# Changes to a minibinder against a DUF943 family protein

The target was a DUF943 family protein from Enterobacterales.

Target sequence: MKIIAVYSDGSYADVLVKNFPLTDNSKIKWWQKNIPMMKKRFNVPEPSENGVFHVSFWNFDDGYKPAGKEDLLCFNQMKSEVRCVEKKKLMEVKKNKNGEVSILTDDAYVLSKKSTFIKRE

Starting binder: GLSLYYRDDDGDRYYFTIRRRPDPDDESRTVWELEGRKDPKNGRVTWAPELYESEAAAFAAAEALVRQHTTASYRLVSRRDN

Co-folded model of the target and the binder:
Amino acid sequence: MKIIAVYSDGSYADVLVKNFPLTDNSKIKWWQKNIPMMKKRFNVPEPSENGVFHVSFWNFDDGYKPAGKEDLLCFNQMKSEVRCVEKKKLMEVKKNKNGEVSILTDDAYVLSKKSTFIKRE
Amino acid sequence: GLSLYYRDDDGDRYYFTIRRRPDPDDESRTVWELEGRKDPKNGRVTWAPELYESEAAAFAAAEALVRQHTTASYRLVSRRDN
């Protein structure tokens, strides 16, 4: 598993990764273990004034792709023709205005009072 | 290590460090680790560390990152060896 780069704007961050953990349990464990590193190295999450943040993890195994194709996430900060990645979101971590932290994969998980993520429904 | 600071005409700032370190796969070899970030008015980019076979290769990679992330003219403001 390797982080390539983090593109952030306010409380929103896009993290490009290679060889990300495959199962929901391993994805959640990775996030919990690596929160201190993500904050120190990348200043992520960076909550808004209301405590809100969004951190999305995108598959970078195929690298950057040219702009103009459908289903691409493109970074306007890049000024080369090759400035997009496939819209293959692996995980999203967010905190809402009520302080609730959740993780979205194919399923949804909410952080409990005991600091464990519990599958919603 | 070598510290690099670039600015562009959009007001964005680019910071890099290049550090000599042992190759993690062969401690008898030396590699150069590039770290960097773009601190823009709108949206930040932070690059994960990367290893290069020479200081010149790491330096060229830093300049390529600047070129990829600006539409404006840019300049190397400072270059410091520490």

All structures and binding outcomes described here were computed predictions, with no measurements behind them.

## A72->L

After A72->L, the binder was predicted to bind far more tightly than the starting design. The loop alanine had made no lasting contact, whereas the longer leucine reached target K79. Binder D8 and D10 also formed salt bridges with that lysine, and D12 packed against it. Binder R44 lost its salt bridge to target E46, and binder A48 and T71 stopped packing against target I4 and K79, respectively. The gain may have come from enclosing K79, since lysine offers both a hydrocarbon stem and a charged tip. This variant became the reference, the best design so far.

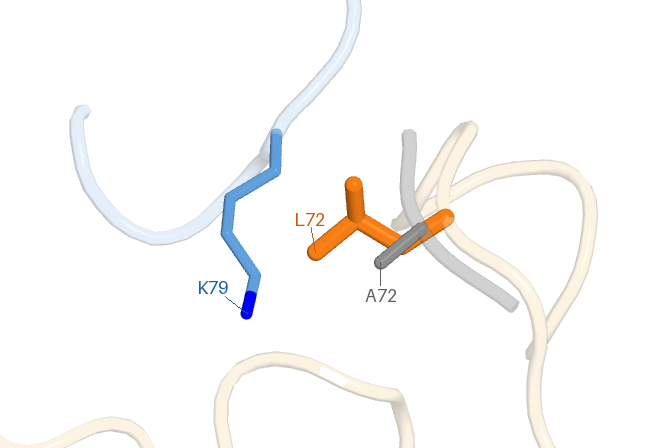
A72->L near target K79, with the old binder laid onto the new pose, the old side chain gray, the new one orange and the target residue blue. These views use one predicted model apiece and draw its polar contacts as dashes; a bond that most other predictions lack is treated as absent in the text.

## T46->D

The T46->D variant's predicted affinity sank far below that of the reference. Either residue, in binder strand 4, made a backbone hydrogen bond with target V6 and lay against target F42. Aspartate, however, brought a charge to that aromatic ring, where shedding water was probably costly. Binder D8 and D12 also lost their contacts with target K79. The change was discarded.

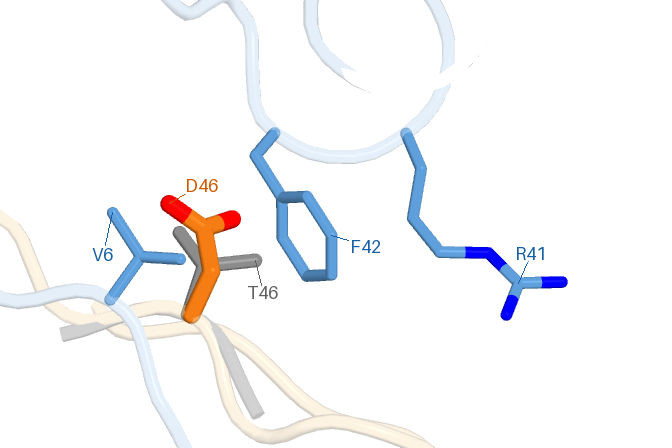
T46->D beside target V6, R41 and F42.

## K38->R and A48->V

The binder was next modified through K38->R and A48->V, and its computed affinity fell sharply. In the reference, K38 in strand 3 hydrogen-bonded to the backbone of target Q77, while loop residue A48 fitted against target I3 and F42 and made a backbone hydrogen bond with target I4. The variant could not be placed reliably on the target. Branched valine may have crowded the alanine's site, but the effects of the two changes could not be separated. Neither was kept.

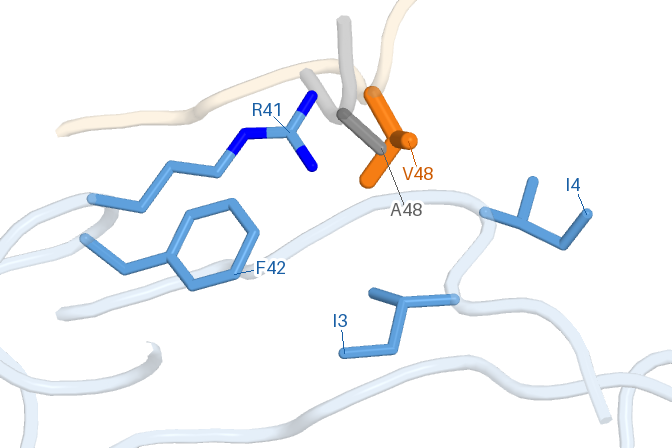
A48->V with target I3, I4, R41 and F42.

## A48->E

The A48->E variant was predicted to bind much less tightly than the reference. Again no trustworthy complex emerged, this time from a change at position 48 alone. A long, charged glutamate plausibly suited neither the nonpolar surface of target I3 and F42 nor the close backbone approach to I4. Alanine was retained.

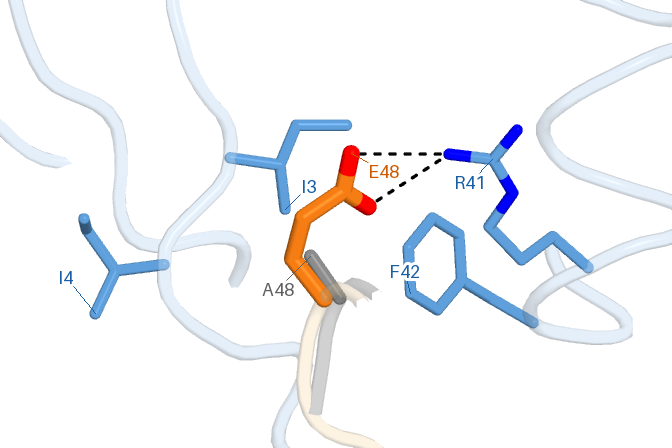
A48->E with target I3, I4, R41 and F42.

## R44->T

With R44->T in place, the binder was expected to underperform the reference by a wide margin. This strand 4 position kept its backbone hydrogen bond with target S8, but packing was lost between binder D12 and target K79 and between binder A48 and target F42. Threonine generally suits strands, so the cost may have lain in removing arginine's reach or positive charge. The reference stood.

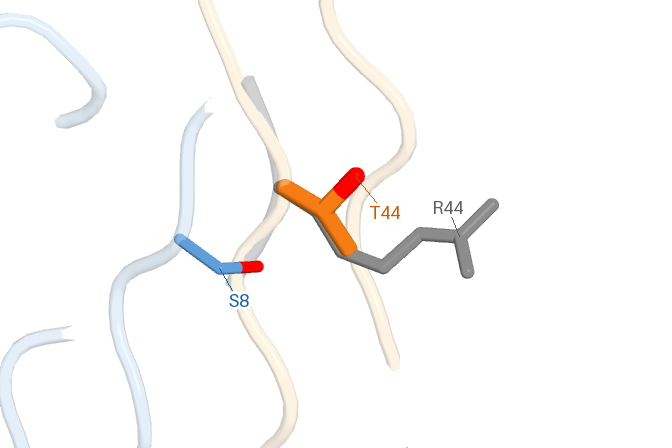
R44->T opposite target S8.

## T46->V

After T46->V, modelled binding was far weaker than for the reference. Valine replaced threonine's hydroxyl with a methyl group and preserved both the backbone bond to target V6 and the packing on F42. The losses appeared around target K79, which gave up its salt bridge with binder D8, its packing with D12 and its backbone bond with T71. The local contacts did not explain so large an effect, and the variant was set aside.

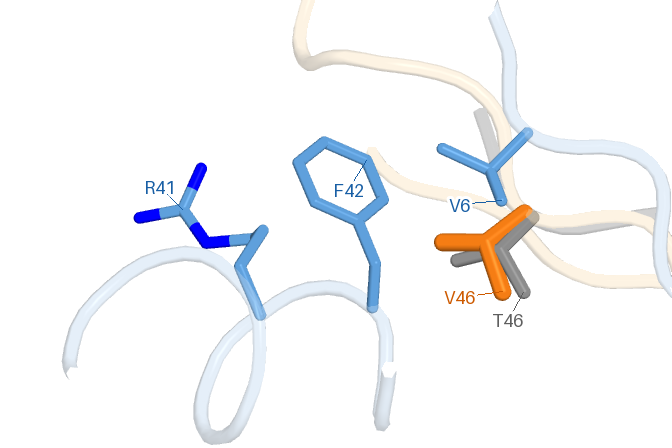
T46->V beside target V6, R41 and F42.

## R44->L

The R44->L variant's computed affinity dropped far below that of the reference. The backbone bond to target S8 survived and no other contact was lost, leaving no evident structural cause. Arginine had paired with target E46 in the starting design, so its charge may have helped even without a steady salt bridge. R44 stayed.

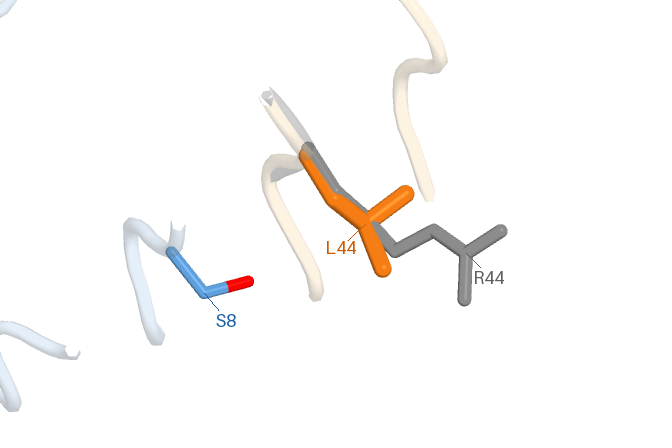
R44->L opposite target S8.

## N42->A and H69->Q

The changes N42->A and H69->Q together raised the binder's predicted affinity. Loop position 42 only grazed target D9 and Q77, whether asparagine or alanine. In the binder's helix, Q69 preserved histidine's hydrogen bond to target Y7, its packing on M78 and its backbone bond with K79, though it no longer packed against Y7. Target K79 also lost its salt bridge with binder D8 and its packing with D12.

The flexible amide may have offered better hydrogen-bond geometry, but the contacts showed no clear source of the gain, and neither change was tested alone. Both entered the new reference.

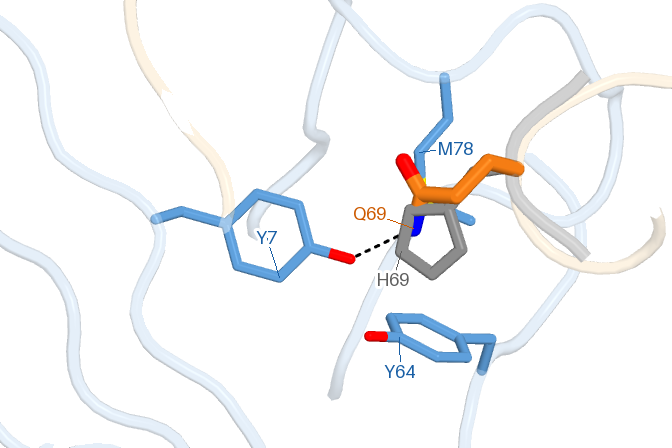
H69->Q among target Y7, Y64 and M78.

## Q68->T and L72->M

The variant carrying Q68->T and L72->M was predicted to bind much less tightly than the reference. Helix residue Q68 had rested against target Y64, whereas the shorter threonine merely brushed target M78 and S80. Binder L72 had no persistent contact in this reference, and methionine made none either. Binder Q69 lost its packing on target M78, and binder T71 its hydrogen bonds to target K79. Threonine, branched close to the backbone, may have disturbed the helix end and adjoining loop, although methionine could also have contributed. Both changes were dropped.

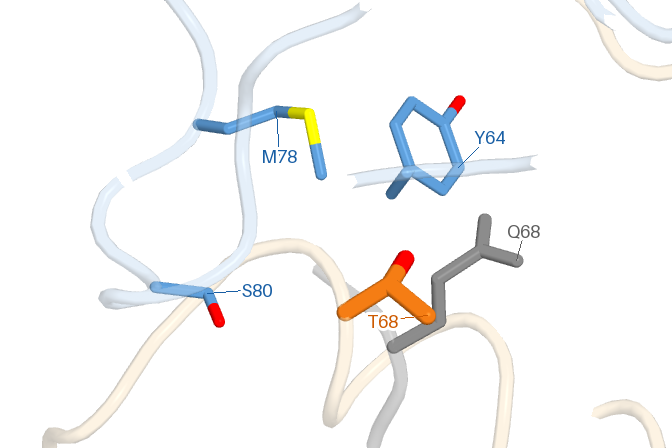
Q68->T near target Y64, M78 and S80.

## P40->I

With P40->I in place, the binder appeared roughly to match the reference in computed affinity. Proline and isoleucine each laid a nonpolar surface against target Q77, suggesting that this loop did not depend on proline's rigid ring. The reference was unchanged.

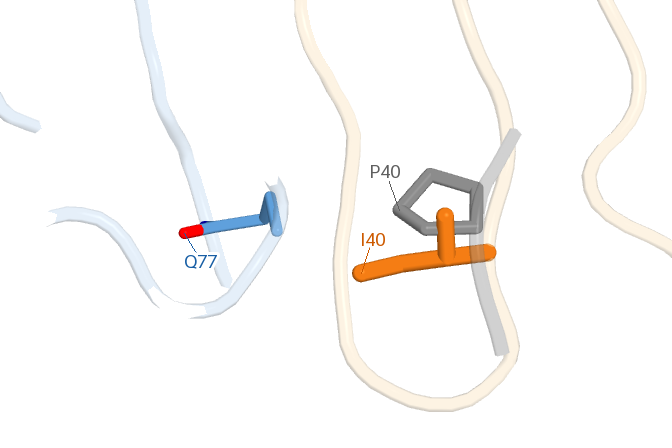
P40->I beside target Q77.

## D10->P, A48->P and T71->L

After the loop changes D10->P, A48->P and T71->L, the binder was expected to bind far more loosely. P10 touched target K79 but could not replace aspartate's salt bridge. P48 packed against target I4 and F42 instead of I3 and lost the backbone bond to I4, consistent with proline's lack of an amide hydrogen. L71 kept the backbone bond with target K79 and the packing on S80, but lacked threonine's additional hydrogen bond to the K79 backbone. Each change thus removed a polar interaction, and any could have contributed. None was kept.

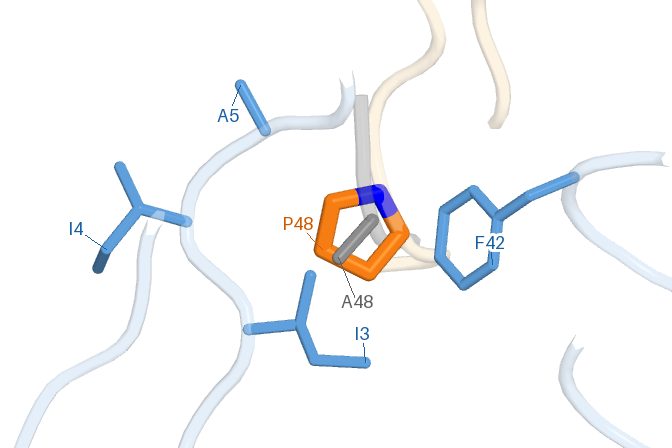
A48->P with target I3, I4, A5 and F42.

## R44->F, E50->S and Q69->H

The predicted affinity of the R44->F, E50->S and Q69->H variant fell far below that of the reference. F44 maintained the backbone bond with target S8 but carried no charge. In strand 5, serine abolished the salt bridge from binder E50 to target K2. H69 still engaged target Y7 and M78 but lacked the backbone bond with K79. The earlier replacements of R44 made that position a likely contributor, without clearing the others. The variant was discarded.

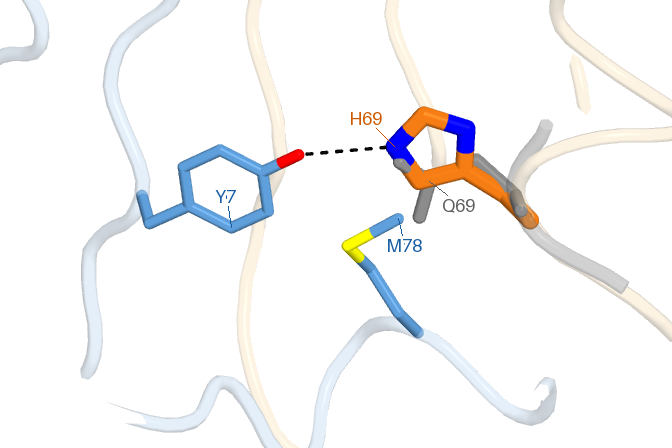
Q69->H beside target Y7 and M78.

## P40->G and T70->S

When the binder was modified through P40->G and T70->S, its computed affinity held about steady. Glycine, having no side chain, gave up the packing on target Q77, while loop position 70 remained only marginally in touch with target K79. Binder A42 gained contact with target N76, and binder Q69 lost its packing on target M78. These shifts may have been minor or may have cancelled out. Neither change was carried forward.

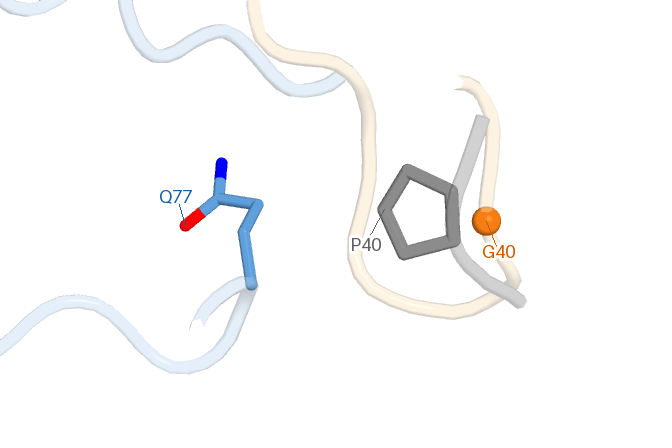
P40->G near target Q77.

## R44->E and E50->H

The R44->E and E50->H variant was predicted to bind far less tightly than the reference. Its position on the target was too uncertain for contacts to be assigned. Reversing the charge at position 44 could have repelled target E46, and histidine could not supply the negative charge that had paired with target K2. Both changes were rejected.

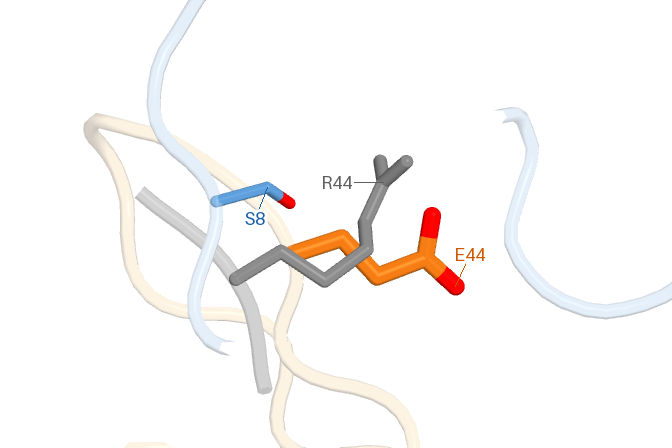
R44->E near target S8, with the variant laid onto the earlier design's pose.

## D10->Y and W47->Y

With D10->Y and W47->Y in place, the binder was expected to underperform the reference. Y10 packed against target K79 where aspartate had formed a salt bridge. In strand 4, W47 had covered target A5, but the smaller tyrosine only skimmed target I4, A5 and F42. Lost charge pairing, reduced nonpolar contact or both could have accounted for the decline. The reference was retained.

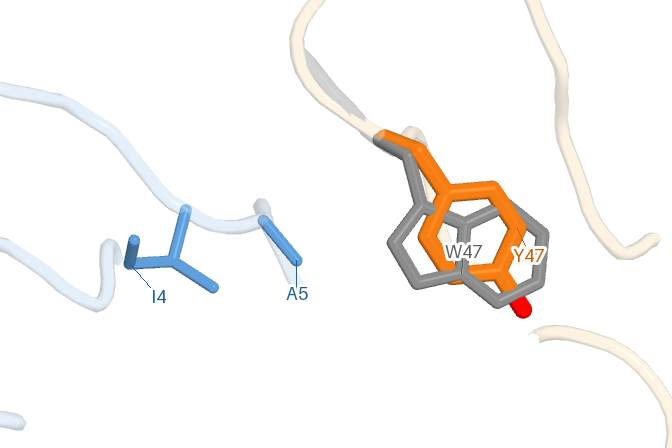
W47->Y beside target I4 and A5.

## P40->T, T46->V and T71->D

After P40->T, T46->V and T71->D, the binder was predicted to bind more tightly. T40 still lay against target Q77, and V46 preserved the contacts with target V6 and F42. D71 kept the backbone bond with target K79 and the packing on S80, while exchanging threonine's additional bond to K79 for hydrogen bonds to target S80 and the E81 backbone. Binder A42 also came to rest against target N76.

A carboxylate readily accepts hydrogen bonds from hydroxyls and backbone amides, making D71 a plausible, though unisolated, source of the gain. T46->V alone had been strongly unfavorable in an earlier reference, so its cost either depended on context or was outweighed here. All three changes passed into the new reference.

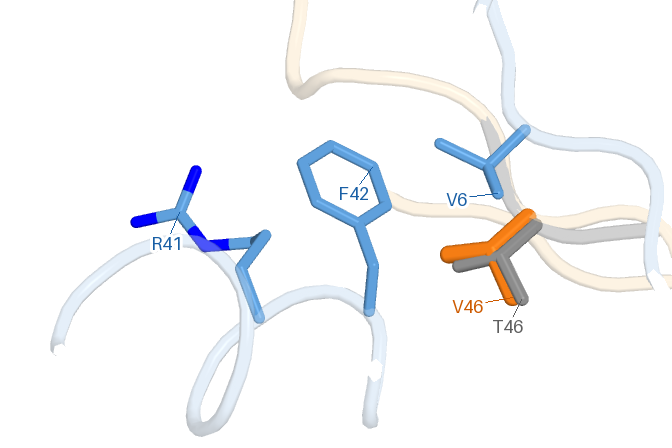
T46->V with target V6, R41 and F42.

## K38->V and D71->Y

The K38->V and D71->Y variant's modelled affinity sank below that of the reference. Valine could not reproduce lysine's hydrogen bond to the target Q77 backbone. Y71 packed against target K79 and S80 and kept the backbone bond with K79, but lost the hydrogen bonds to S80 and E81. Binder Q69 switched a hydrogen bond from target Y7 to the Q77 backbone, and binder T40 and W47 lost their packing on target Q77 and A5. Added bulk apparently did not repay these losses, and neither change was kept.

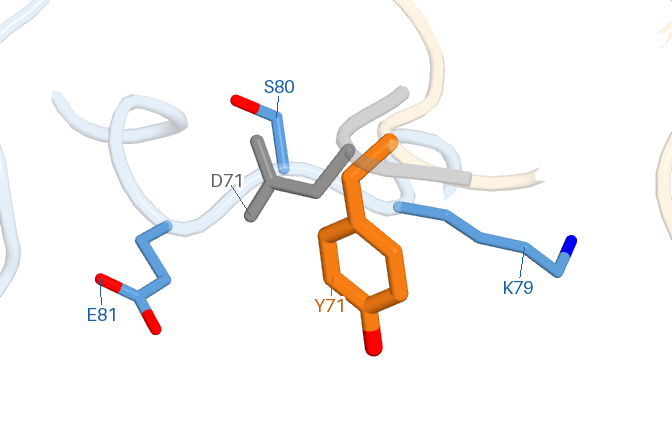
D71->Y beside target K79, S80 and E81.

## The final design

The best design combined P40->T, N42->A, T46->V, H69->Q, T71->D and A72->L. Its interface was modelled with confidence, and it was predicted to bind far more tightly than the starting binder.

Final binder: GLSLYYRDDDGDRYYFTIRRRPDPDDESRTVWELEGRKDTKAGRVVWAPELYESEAAAFAAAEALVRQQTDLSYRLVSRRDN

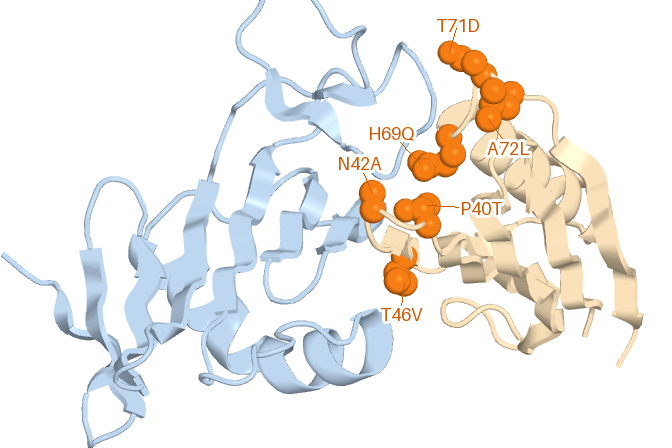
The final complex, with the target pale blue, the binder pale orange and the side chains that differ from the start shown as orange spheres.

## What this target wants from a binder

The predictions favored a binder whose positions 44, 46 and 48 paired backbone to backbone with target S8, V6 and I4. Side chains mattered even when that pairing survived. The preferred set had arginine at 44 within reach of target E46, valine at 45 against Y7, uncharged threonine or, in the final context, valine at 46 against F42, tryptophan at 47 over A5, a small alanine at 48 beside I3, and glutamate at 50 opposite K2.

At the target loop from N76 to E81, they favored acidic binder residues at 10 and 12 around target K79, with hydrogen bonds from binder K38, Q69 and D71 and packing from Q68 onto nearby target Y64. Leucine at 72 gave a large predicted gain, although its direct contact did not persist, and position 40 tolerated varied side chains.

The predictions argued most directly against replacing binder R44 or placing a negative charge at 46 or 48. Less directly, because the changes came in groups, they also disfavored valine or proline at 48, threonine at 68, and trading the polar contacts at 10, 38 and 71 for nonpolar bulk.